# A nanobody interface with the nucleotidase NT5C

## The starting design

The starting design is a 118-residue nanobody (VHH) directed at the cytosolic type C deoxy (pyrimidine) 5' nucleotidase, NT5C, from Thermotogota.

Target sequence: MKVMIDVDDVLTNFNRAFLEIANRLFSTPIDVEITVWEFHKCVPGLDLEKEMKVWEEIENTEDFYEKLPLYASQEDIQILKDVVNKKLAEVYLITARFPVKGKSVEEQTKNWVKKHIGLDLPVIVTSSKGKKCQKLGISIALDDAPHHIKDLIDHGIPTVVMDWPYNRYLNGLPRVRSLKEFLEKYLFSG

Starting design: EVQLVESGGGVVQPGRSLRLSCAASGFTLSKSEMHWVRQAPGKGLEWIGNIQADGPTEYNPSLKSLVTISRDDSTNTLYLQMNSLRAEDTAIYYCARKMPRVIGPTYWGKGTLVTVSS

Structure prediction before any mutation:
């Protein structure tokens, strides 16, 4: 069984890192419910121009992806390790991360996962997750990003939503609130 | 500072080909999702196509056989090749950079005018 797991805001807390940079640059709040995909539409004091400057700061931060905080709990991590080590599934990390200064996206992602998760998982960097998952024969995917979820479904990939406020408008799809819930429900249950 | 400067527009006869350029500065073009968009006189914006950071291109189905998007990483320049030009291809042509998490392209050039006329 081959499984796609997204990286940002599933394993890493990219949303938190973004808000911390915005706070450093523009004094915008960090404790914000991110209710829509575009940060400037839901972060008080953050307009489009400021959001663009936060993205520019990220782009110019050497090895930014290696420095991301953890989102997954220690329990999530332990279950993921059990799934991989007991060979219950082939786990693929598939990300549409844009390039930043320093090492490649693939290398930074692998380094982060080794450091924080203790695994060496396949990392695939692509703008076209649906097509890549078809080619790989992915049985089920976990993602938070509305456009990637739509792309995966449009390519016939069973997809589970990692719950975030900005994707709650997506109706009729399976939803989980943690990596643990995903792994237990779809990889351990018959 | 991000800047996009289109060039290569002008008056061209029907049936001819034309290549537009977009010089990028302030960022690495090959690490960005880039778009071409045009606006004919009195009309809305029409998406032409894109090139992804990892290389794949996608085109407006109505234009797919007539256009090609490419880039030259050594000069940080994006290109639009247009073939078999017609009067309806008269428009201002823009290159644009899409950033993560923002709907649609957000950095735009000033455009270059292409006039297809005998």
């Amino acid at each position: 069984m081959k499984v796609m797991i997204d990286v940002d805001d599933v394993l890493t807390n990219f949303n938190r890192a973004f808000l911390e940079i915005a706070n450093r640059l523009f004094s915008t709040p960090i404790d914000v419910e991110i209710t829509v995909w575009e940060f400037h539409k839901c972060v008080p004091g953050l307009d489009l121009e400021k959001e663009m400057k936060v993205w520019e700061e990220i782009e110019n931060t050497e090895d930014f992806y290696e420095k991301l905080p953890l989102y997954a709990s220690q329990e999530d991590i332990q279950i993921l390790k059990d799934v991989v080590n007991k060979k219950l599934a082939e786990v693929y990390l598939i990300t549409a991360r844009f390039p930043v200064k320093g090492k490649s996206v693939e290398e930074q992602t692998k380094n982060w996962v080794k450091k924080h998760i203790g695994l060496d998982l396949p990392v695939i960097v692509t703008s076209s997750k649906g097509k890549k998952c078809q080619k790989l024969g992915i049985s089920i995917a976990l993602d938070d990003a509305p456009h990637h979820i739509k792309d995966l479904i449009d390519h016939g990939i069973p997809t589970v939503v990692m719950d975030w406020p900005y994707n709650r408008y997506l109706n009729g799809l399976p939803r989980v609130r943690s990596l643990k819930e995903f792994l237990e429900k779809y990889l351990f249950s018959g | 500072e991000v800047q996009l400067v289109e060039s290569g527009g002008g008056v061209v006869q029907p049936g001819r080909s034309l290549r537009l350029s977009c010089a990028a500065s302030g960022f690495t073009l090959s690490k960005s999702e880039m778009h071409w968009v045009r606006q004919a006189p009195g009309k809305g914006l029409e998406w032409i196509g894109n090139i992804q950071a990892d290389g794949p291109t996608e085109y407006n189905p109505s234009l797919k056989s007539l256009v090609t998007i490419s880039r030259d990483d050594s000069t940080n320049t994006l290109y639009l090749q247009m073939n078999s030009l017609r009067a309806e291809d008269t428009a201002i042509y823009y290159c644009a950079r899409k950033m993560p998490r923002v709907i649609g392209p957000t950095y735009w050039g000033k455009g270059t005018l292409v006039t297809v006329s005998s």

All structures and outcomes here are computed predictions, not measurements. Numbering runs sequentially along each chain and follows no antibody scheme.

The binder sits mainly on its third binding loop, CDR3. Its Pro100 and Arg101 meet an aromatic patch formed by target Trp37, Phe39, Trp55 and Phe98, while neighbouring residues cover a helical face running from target Leu48 to Glu59. CDR1 and CDR2 reach target loops at Pro99 and Ser127. Each step alters the running best and is compared with it.

## CDR3 on the helix and aromatic patch

Step 1 makes the replacement V102I, where the binder's valine rests against target Leu48. According to the structural model, V102I increases binding to the target, and it is carried forward. Ile102 keeps that contact and also reaches target Glu51 and Met52. The extra carbon probably fills space along the helix while preserving a branched, nonpolar shape.

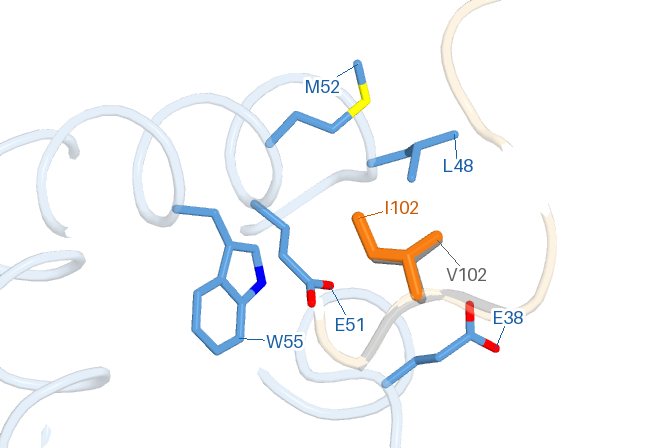
V102I beside target Leu48, Glu51 and Met52, with the old side chain gray, the new one orange and target residues blue. Here and below, any dashes link polar atoms that lie close in one sampled model; the text counts only contacts that most of the models share.

Step 2 tests P100T. The binder's proline lies against target Trp55 and Phe98, and its backbone hydrogen-bonds to Trp55. The replacement is expected to weaken binding greatly and is dropped. The variant cannot be placed reliably, so its contacts are unknown. A partly polar side chain may be a poor substitute for a nonpolar ring between these aromatics.

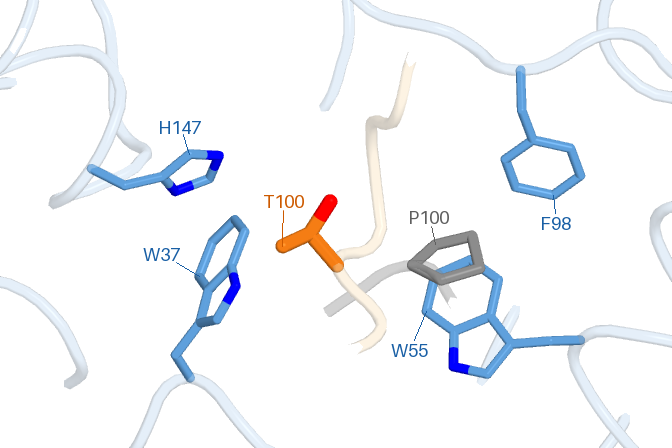
P100T with target Trp37, Trp55 and Phe98.

Step 3 puts serine at the same aromatic site. For the P100S variant, the predicted strength of binding shrinks sharply, and proline stays. Again no dependable binding geometry emerges. Serine offers little nonpolar surface and frees a backbone that proline restrains, and either effect could contribute.

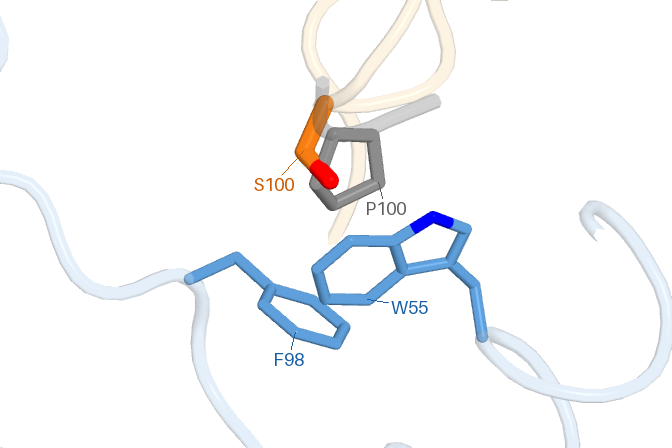
P100S laid onto the earlier design's pose, with target Trp55 and Phe98.

Step 4, R101T, replaces a binder arginine that hydrogen-bonds to target Asn15 and the Trp37 backbone while lying against Trp37, Phe39 and Trp55. With R101T, the modelled complex seems far more loosely bound, and arginine is retained. The binder's placement becomes uncertain. Threonine is probably too short to span the aromatic rings and reach the polar partners.

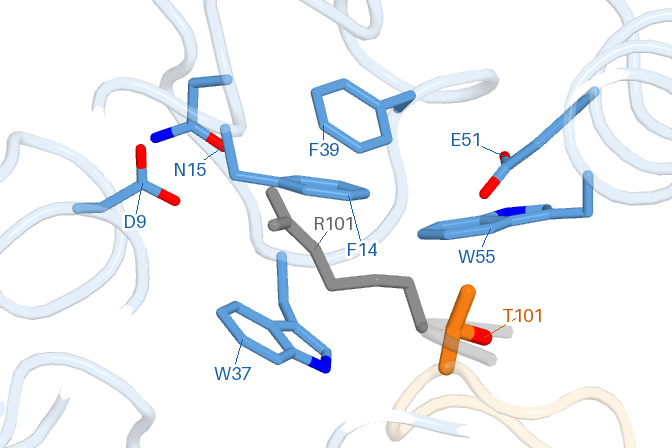
R101T laid onto the earlier design's pose, with target Asn15, Trp37, Phe39 and Trp55.

Step 5 makes T106F, at a binder threonine touching target Met52. Following T106F, the complex shows impaired predicted binding, so the replacement is not kept. Phe106 still touches that methionine but gains no partner, and binder Gln52 loses contact with target Ser127. The larger ring may shift how the nanobody sits.

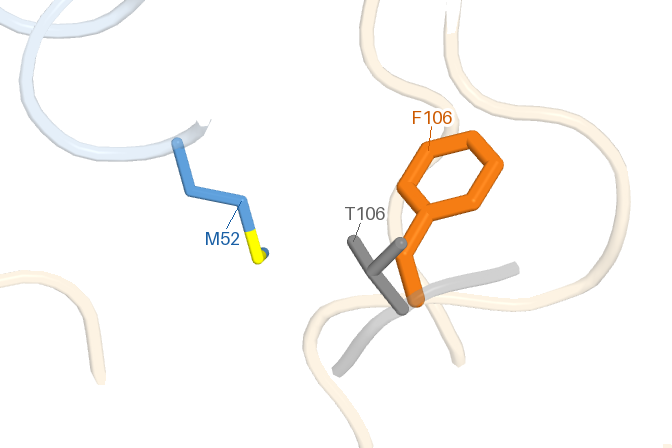
T106F beside target Met52.

## CDR1, CDR2 and the centre of CDR3

Step 6 combines K31R in CDR1 with M99F in CDR3. In the running best, Lys31 touches target Pro99 and Met99 touches target Trp55. The pair is a predicted improvement on the running best, and both are carried forward.

Arg31 keeps the proline contact and adds a salt bridge to target Glu59, while Phe99 covers target Met52, Trp55 and Glu56. Target Glu56 trades a hydrogen bond with binder Tyr107 for a salt bridge with binder Arg97, and binder Thr106 reaches target Leu48. Charge pairing and broader packing may both help, but their shares cannot be separated.

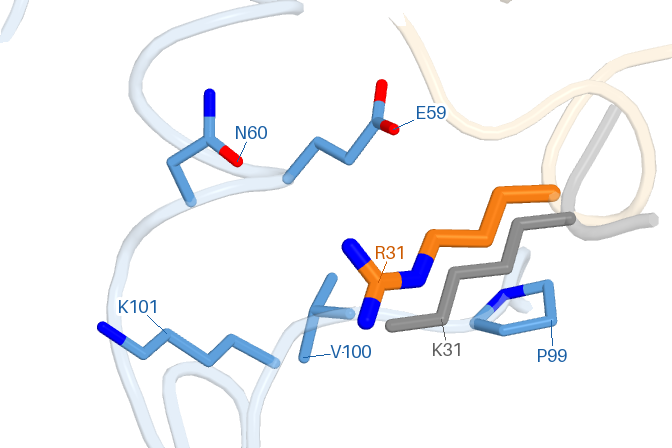
K31R with target Glu59, Asn60 and Pro99.

Step 7, P100F, exchanges the binder proline lying against target Trp55 and Phe98 for an aromatic residue. In the model, P100F decreases binding and is dropped. Phe100 keeps both contacts and the backbone hydrogen bond, but binder Arg31 loses its salt bridge to target Glu59. The loss is milder than with serine or threonine, suggesting that a nonpolar ring suits the site and that proline's compact one fits better.

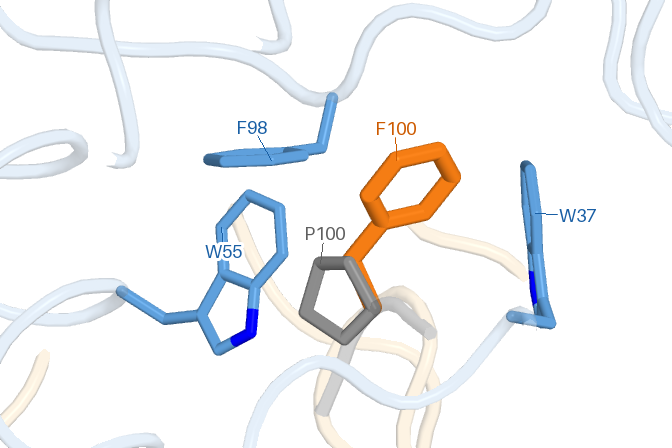
P100F with target Trp37, Trp55 and Phe98.

Step 8 combines T28K, R101F and I102M. Binder Thr28 only grazes target Glu59, Arg101 is hydrogen-bonded within the aromatic patch, and Ile102 meets target Leu48 and Glu51. The set is expected to weaken binding severely and is discarded. No trustworthy arrangement of the complex results. Given step 4, losing arginine is a plausible cause, although this variant does not isolate it.

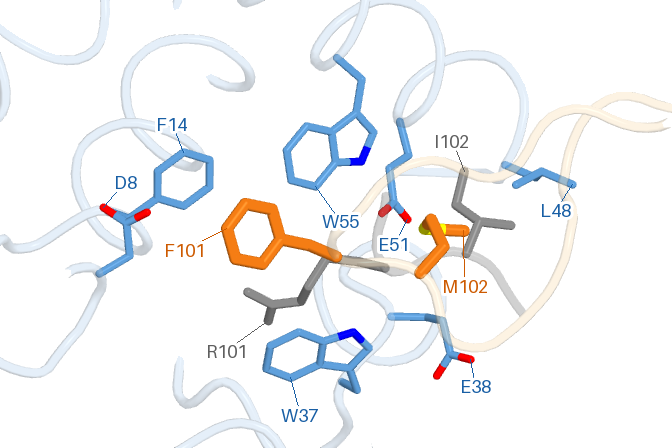
R101F and I102M with target Trp37, Leu48, Glu51 and Trp55.

Step 9 pairs R31T with D54S. Binder Arg31 contacts target Pro99 and forms the bridge to Glu59, while Asp54 in CDR2 hydrogen-bonds to the side chain and backbone of target Ser127. For this variant, computed binding strength shrinks greatly, and neither replacement is kept.

Thr31 retains both neighbours but has a hydrogen bond in place of the salt bridge, and Ser54 merely brushes target Pro99. Binder Gln52 gains a hydrogen bond to target Ser127, while binder Thr106 leaves target Leu48. Removing either charged group could account for the decline.

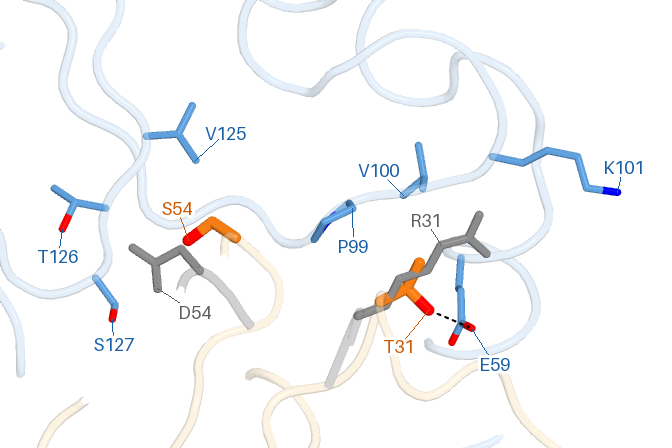
R31T and D54S with target Glu59, Pro99 and Ser127.

## CDR3 and its flanks

Step 10 introduces E58R, I103E and G104E. Binder Glu58 and Gly104 have no consistent target partner, whereas Ile103 touches target Glu38 and hydrogen-bonds to it through the binder backbone. With these replacements, the modelled complex seems more tightly bound, and all three enter the running best.

Glu103 keeps only the backbone bond, and neither Arg58 nor Glu104 makes a lasting contact. Binder Asp54 settles against target Ser127 and binder Tyr107 regains its bond to target Glu56, but both salt bridges gained in step 6 disappear. The contacts do not explain the improvement.

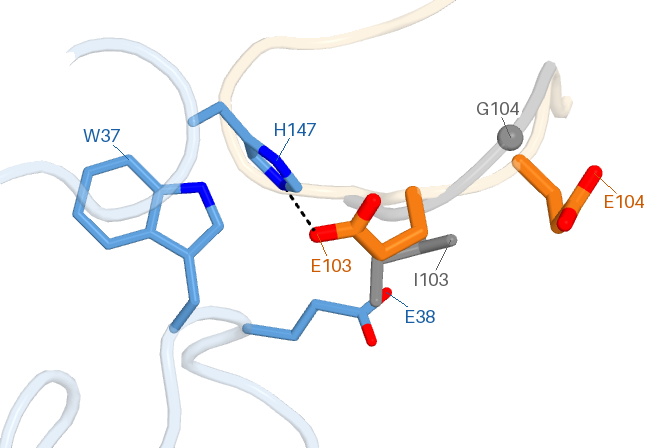
I103E and G104E with target Trp37, Glu38 and His147.

Step 11 combines P100V, R101V and T106F. Binder Pro100 and Arg101 occupy the aromatic patch, and Thr106 touches target Leu48 and Met52. Following these replacements, the complex shows greatly impaired predicted binding, and the running best stands. The binder finds no well-defined position. The result agrees with earlier losses at each site, without showing which dominates.

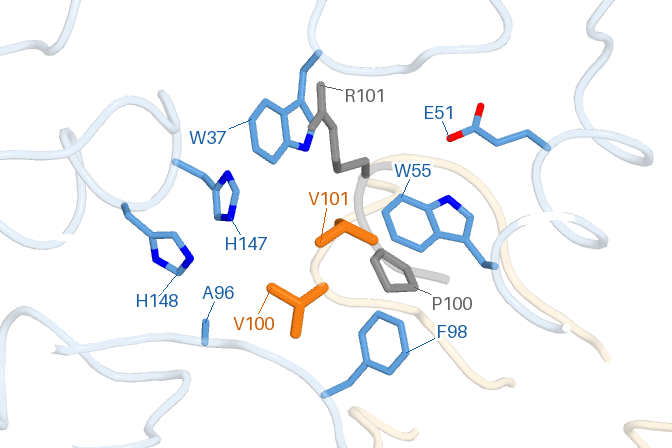
P100V and R101V with target Trp37, Trp55 and Phe98.

Step 12 makes Q52Y, F99M and I102S. The binder's glutamine touches target Ser127, its phenylalanine covers target Met52, Trp55 and Glu56, and its isoleucine meets target Leu48 and Glu51. The prediction is a large regression from the running best, so the set is dropped. Tyr52 keeps the serine contact, but Met99 no longer reaches target Glu56 and Ser102 has no stable partner. Thinner coverage of the helix is a likely contributor.

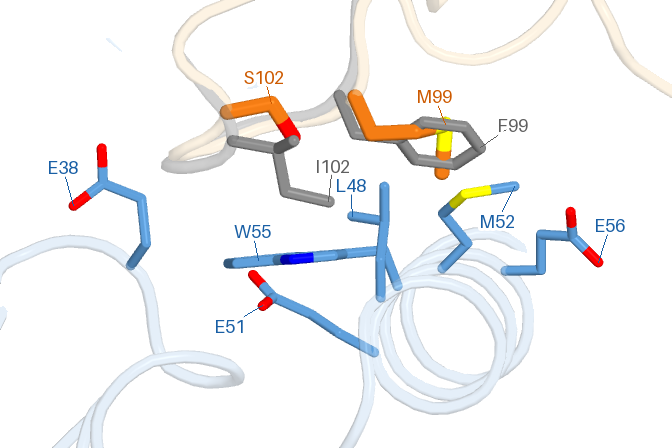
F99M and I102S with target Leu48, Glu51, Met52, Trp55 and Glu56.

Step 13 pairs E103V with T106M. Binder Glu103 bonds through its backbone to target Glu38, and Thr106 rests on target Leu48 and Met52. According to the model, the pair decreases binding, and it is not adopted. Val103 keeps the bond and adds packing against that glutamate, but Met106 comes away from the helix and binder Tyr107 loses target Met52. As in step 5, extra bulk at position 106 may fit poorly, though valine could also contribute.

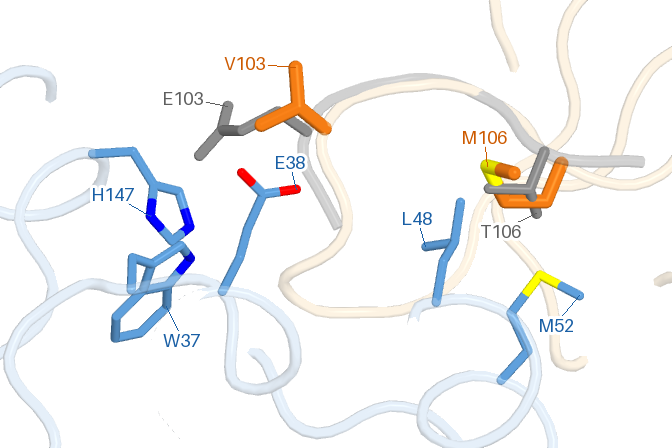
E103V and T106M with target Glu38, Leu48 and Met52.

Step 14 tests I102Y, where the binder's isoleucine lies against target Leu48 and Glu51. I102Y is expected to weaken binding greatly, and isoleucine stays. Tyr102 touches target Glu38 and Glu51 and hydrogen-bonds to the latter, but leaves Leu48. Binder Arg31 and Arg97 gain polar contacts with the helix, while binder Gln52 and Asp54 lose target Ser127. The large ring appears to reposition the nanobody at a cost that the new bonds do not repay.

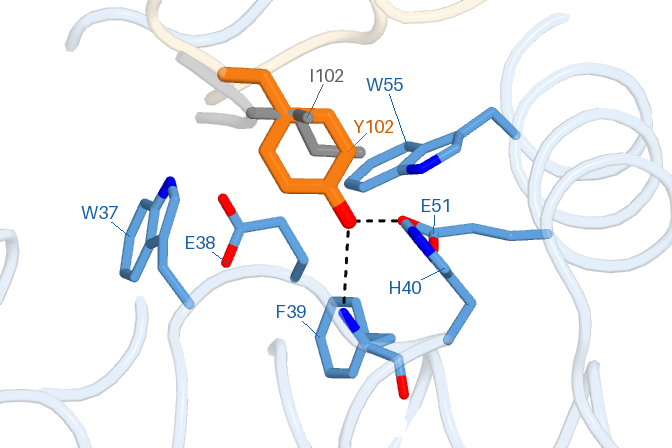
I102Y, with the old binder laid onto the new pose, beside target Glu38, Phe39 and Glu51.

Step 15, R101W, replaces the binder arginine that lies among target Trp37, Phe39 and Trp55 and bonds to Asn15 and the Trp37 backbone. For the R101W variant, predicted binding strength falls steeply, and the replacement is rejected. Its contacts cannot be assigned with confidence. Since both a small residue and a large aromatic fare badly, the site probably needs arginine's slender reach and hydrogen-bonding tip.

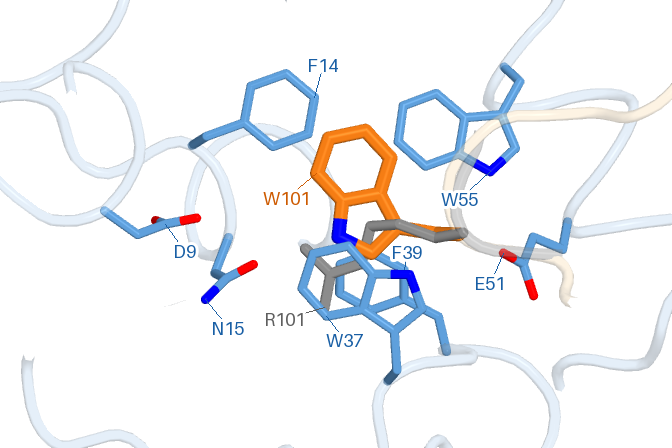
R101W with target Asn15, Trp37, Phe39 and Trp55.

## The CDR2 edge and the surface around target Trp55

Step 16 makes P56E in CDR2, where the proline only skims target Ser127 and Ser128. With P56E, the computed complex seems more tightly bound, and this becomes the running best. Binder Glu56 forms a salt bridge with target Lys131, and binder Arg58 now hydrogen-bonds to target Ser128 and the Ser127 backbone. The charge pair probably secures this edge, and removing proline may let the loop adjust.

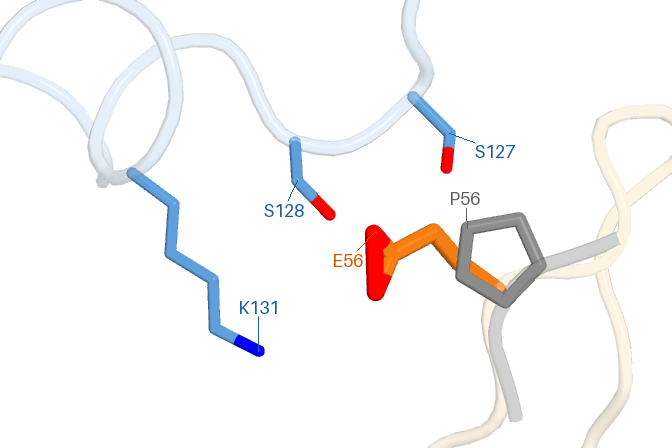
P56E with target Ser127, Ser128 and Lys131.

Step 17 combines R31Y, P100V and R101M. Binder Arg31 touches target Pro99, while Pro100 and Arg101 supply packing and hydrogen bonds at the aromatic patch. Following these replacements, modelled binding is severely impaired, and none is kept.

Tyr31 touches target Pro99 and Val100. Binder Val100 scarcely reaches target Trp37 and Phe98, and Met101 retains arginine's aromatic neighbours without its hydrogen bonds. Binder Ile102 also loses target Met52, and binder Thr106 loses target Leu48. Packing alone may be insufficient at position 101, although the other replacements confound that reading.

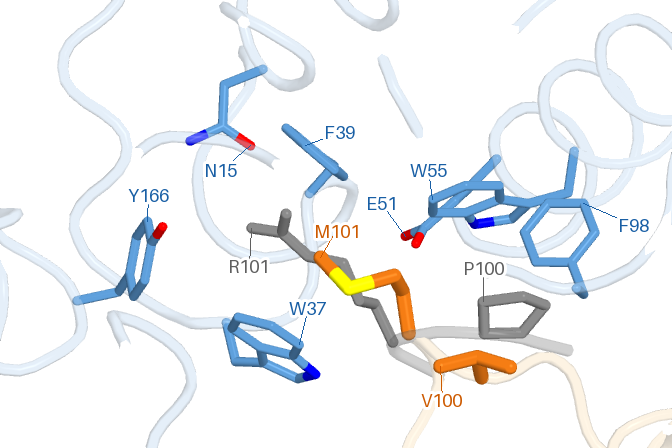
P100V and R101M with target Asn15, Trp37, Phe39, Trp55 and Phe98.

Step 18, F99Y, adds a hydroxyl to the binder ring covering target Met52, Trp55 and Glu56. The result is a predicted regression from the running best, so phenylalanine stays. Tyr99 keeps these contacts and hydrogen-bonds to target Glu56, but binder Tyr107 loses its own bond there and binder Ile102 loses target Met52. Elsewhere, binder Arg31 touches target Glu59 and binder Glu56 bonds to target Ser128. The hydroxyl may simply displace an existing partner while disturbing nearby packing.

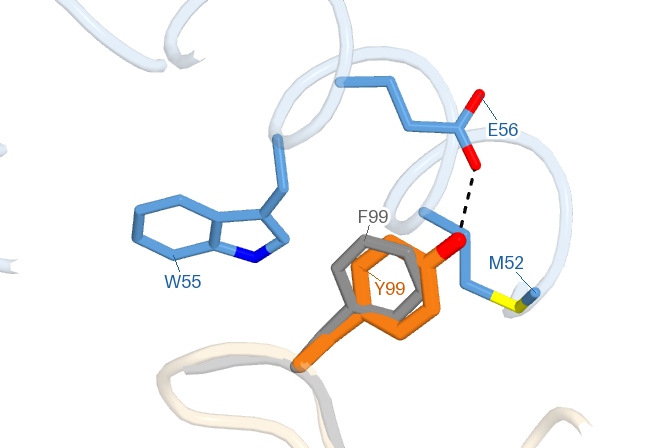
F99Y with target Met52, Trp55 and Glu56.

## The whole interface

The overall best design comes from step 16 and carries K31R, P56E, E58R, M99F, V102I, I103E and G104E. It is predicted to bind far better than the starting design, with a confidently modelled interface.

Final design: EVQLVESGGGVVQPGRSLRLSCAASGFTLSRSEMHWVRQAPGKGLEWIGNIQADGETRYNPSLKSLVTISRDDSTNTLYLQMNSLRAEDTAIYYCARKFPRIEEPTYWGKGTLVTVSS

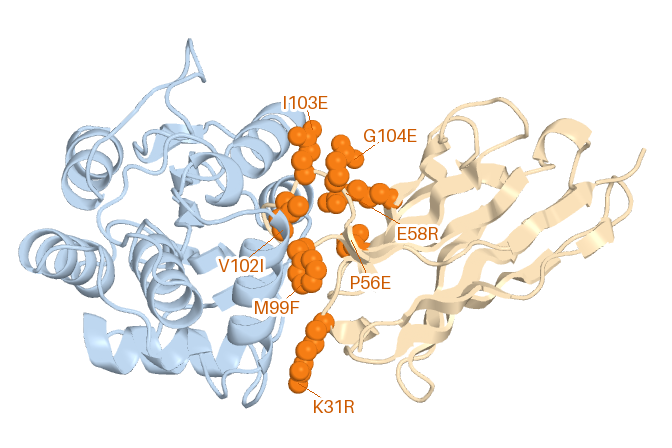
The final complex, with the target pale blue, the binder pale orange and side chains that differ from the start as orange spheres.

The predictions favor a binder that holds the target's aromatic patch with a compact proline at position 100 and a long, hydrogen-bonding arginine at 101. Every variant that alters either fares worse. Along the target helix, they favor nonpolar side chains of matching size, isoleucine at binder position 102 and phenylalanine at 99, with a small threonine at 106.

Around this core, the predictions favor polar partners: binder Glu56 for target Lys131, and binder Asp54 and Arg58 for the target loop at Ser127 and Ser128. Support for binder Arg31, Asp54, Arg58, Glu103 and Glu104 is less direct, because they change only in combinations, and Glu103 ends up near the like charge of target Glu38.

The changes to avoid, by these predictions, are small polar residues at binder position 100, loss of arginine at 101, tyrosine at 99 or 102, and added bulk at 106. A new hydrogen bond is unlikely to help on this surface if it displaces existing contacts.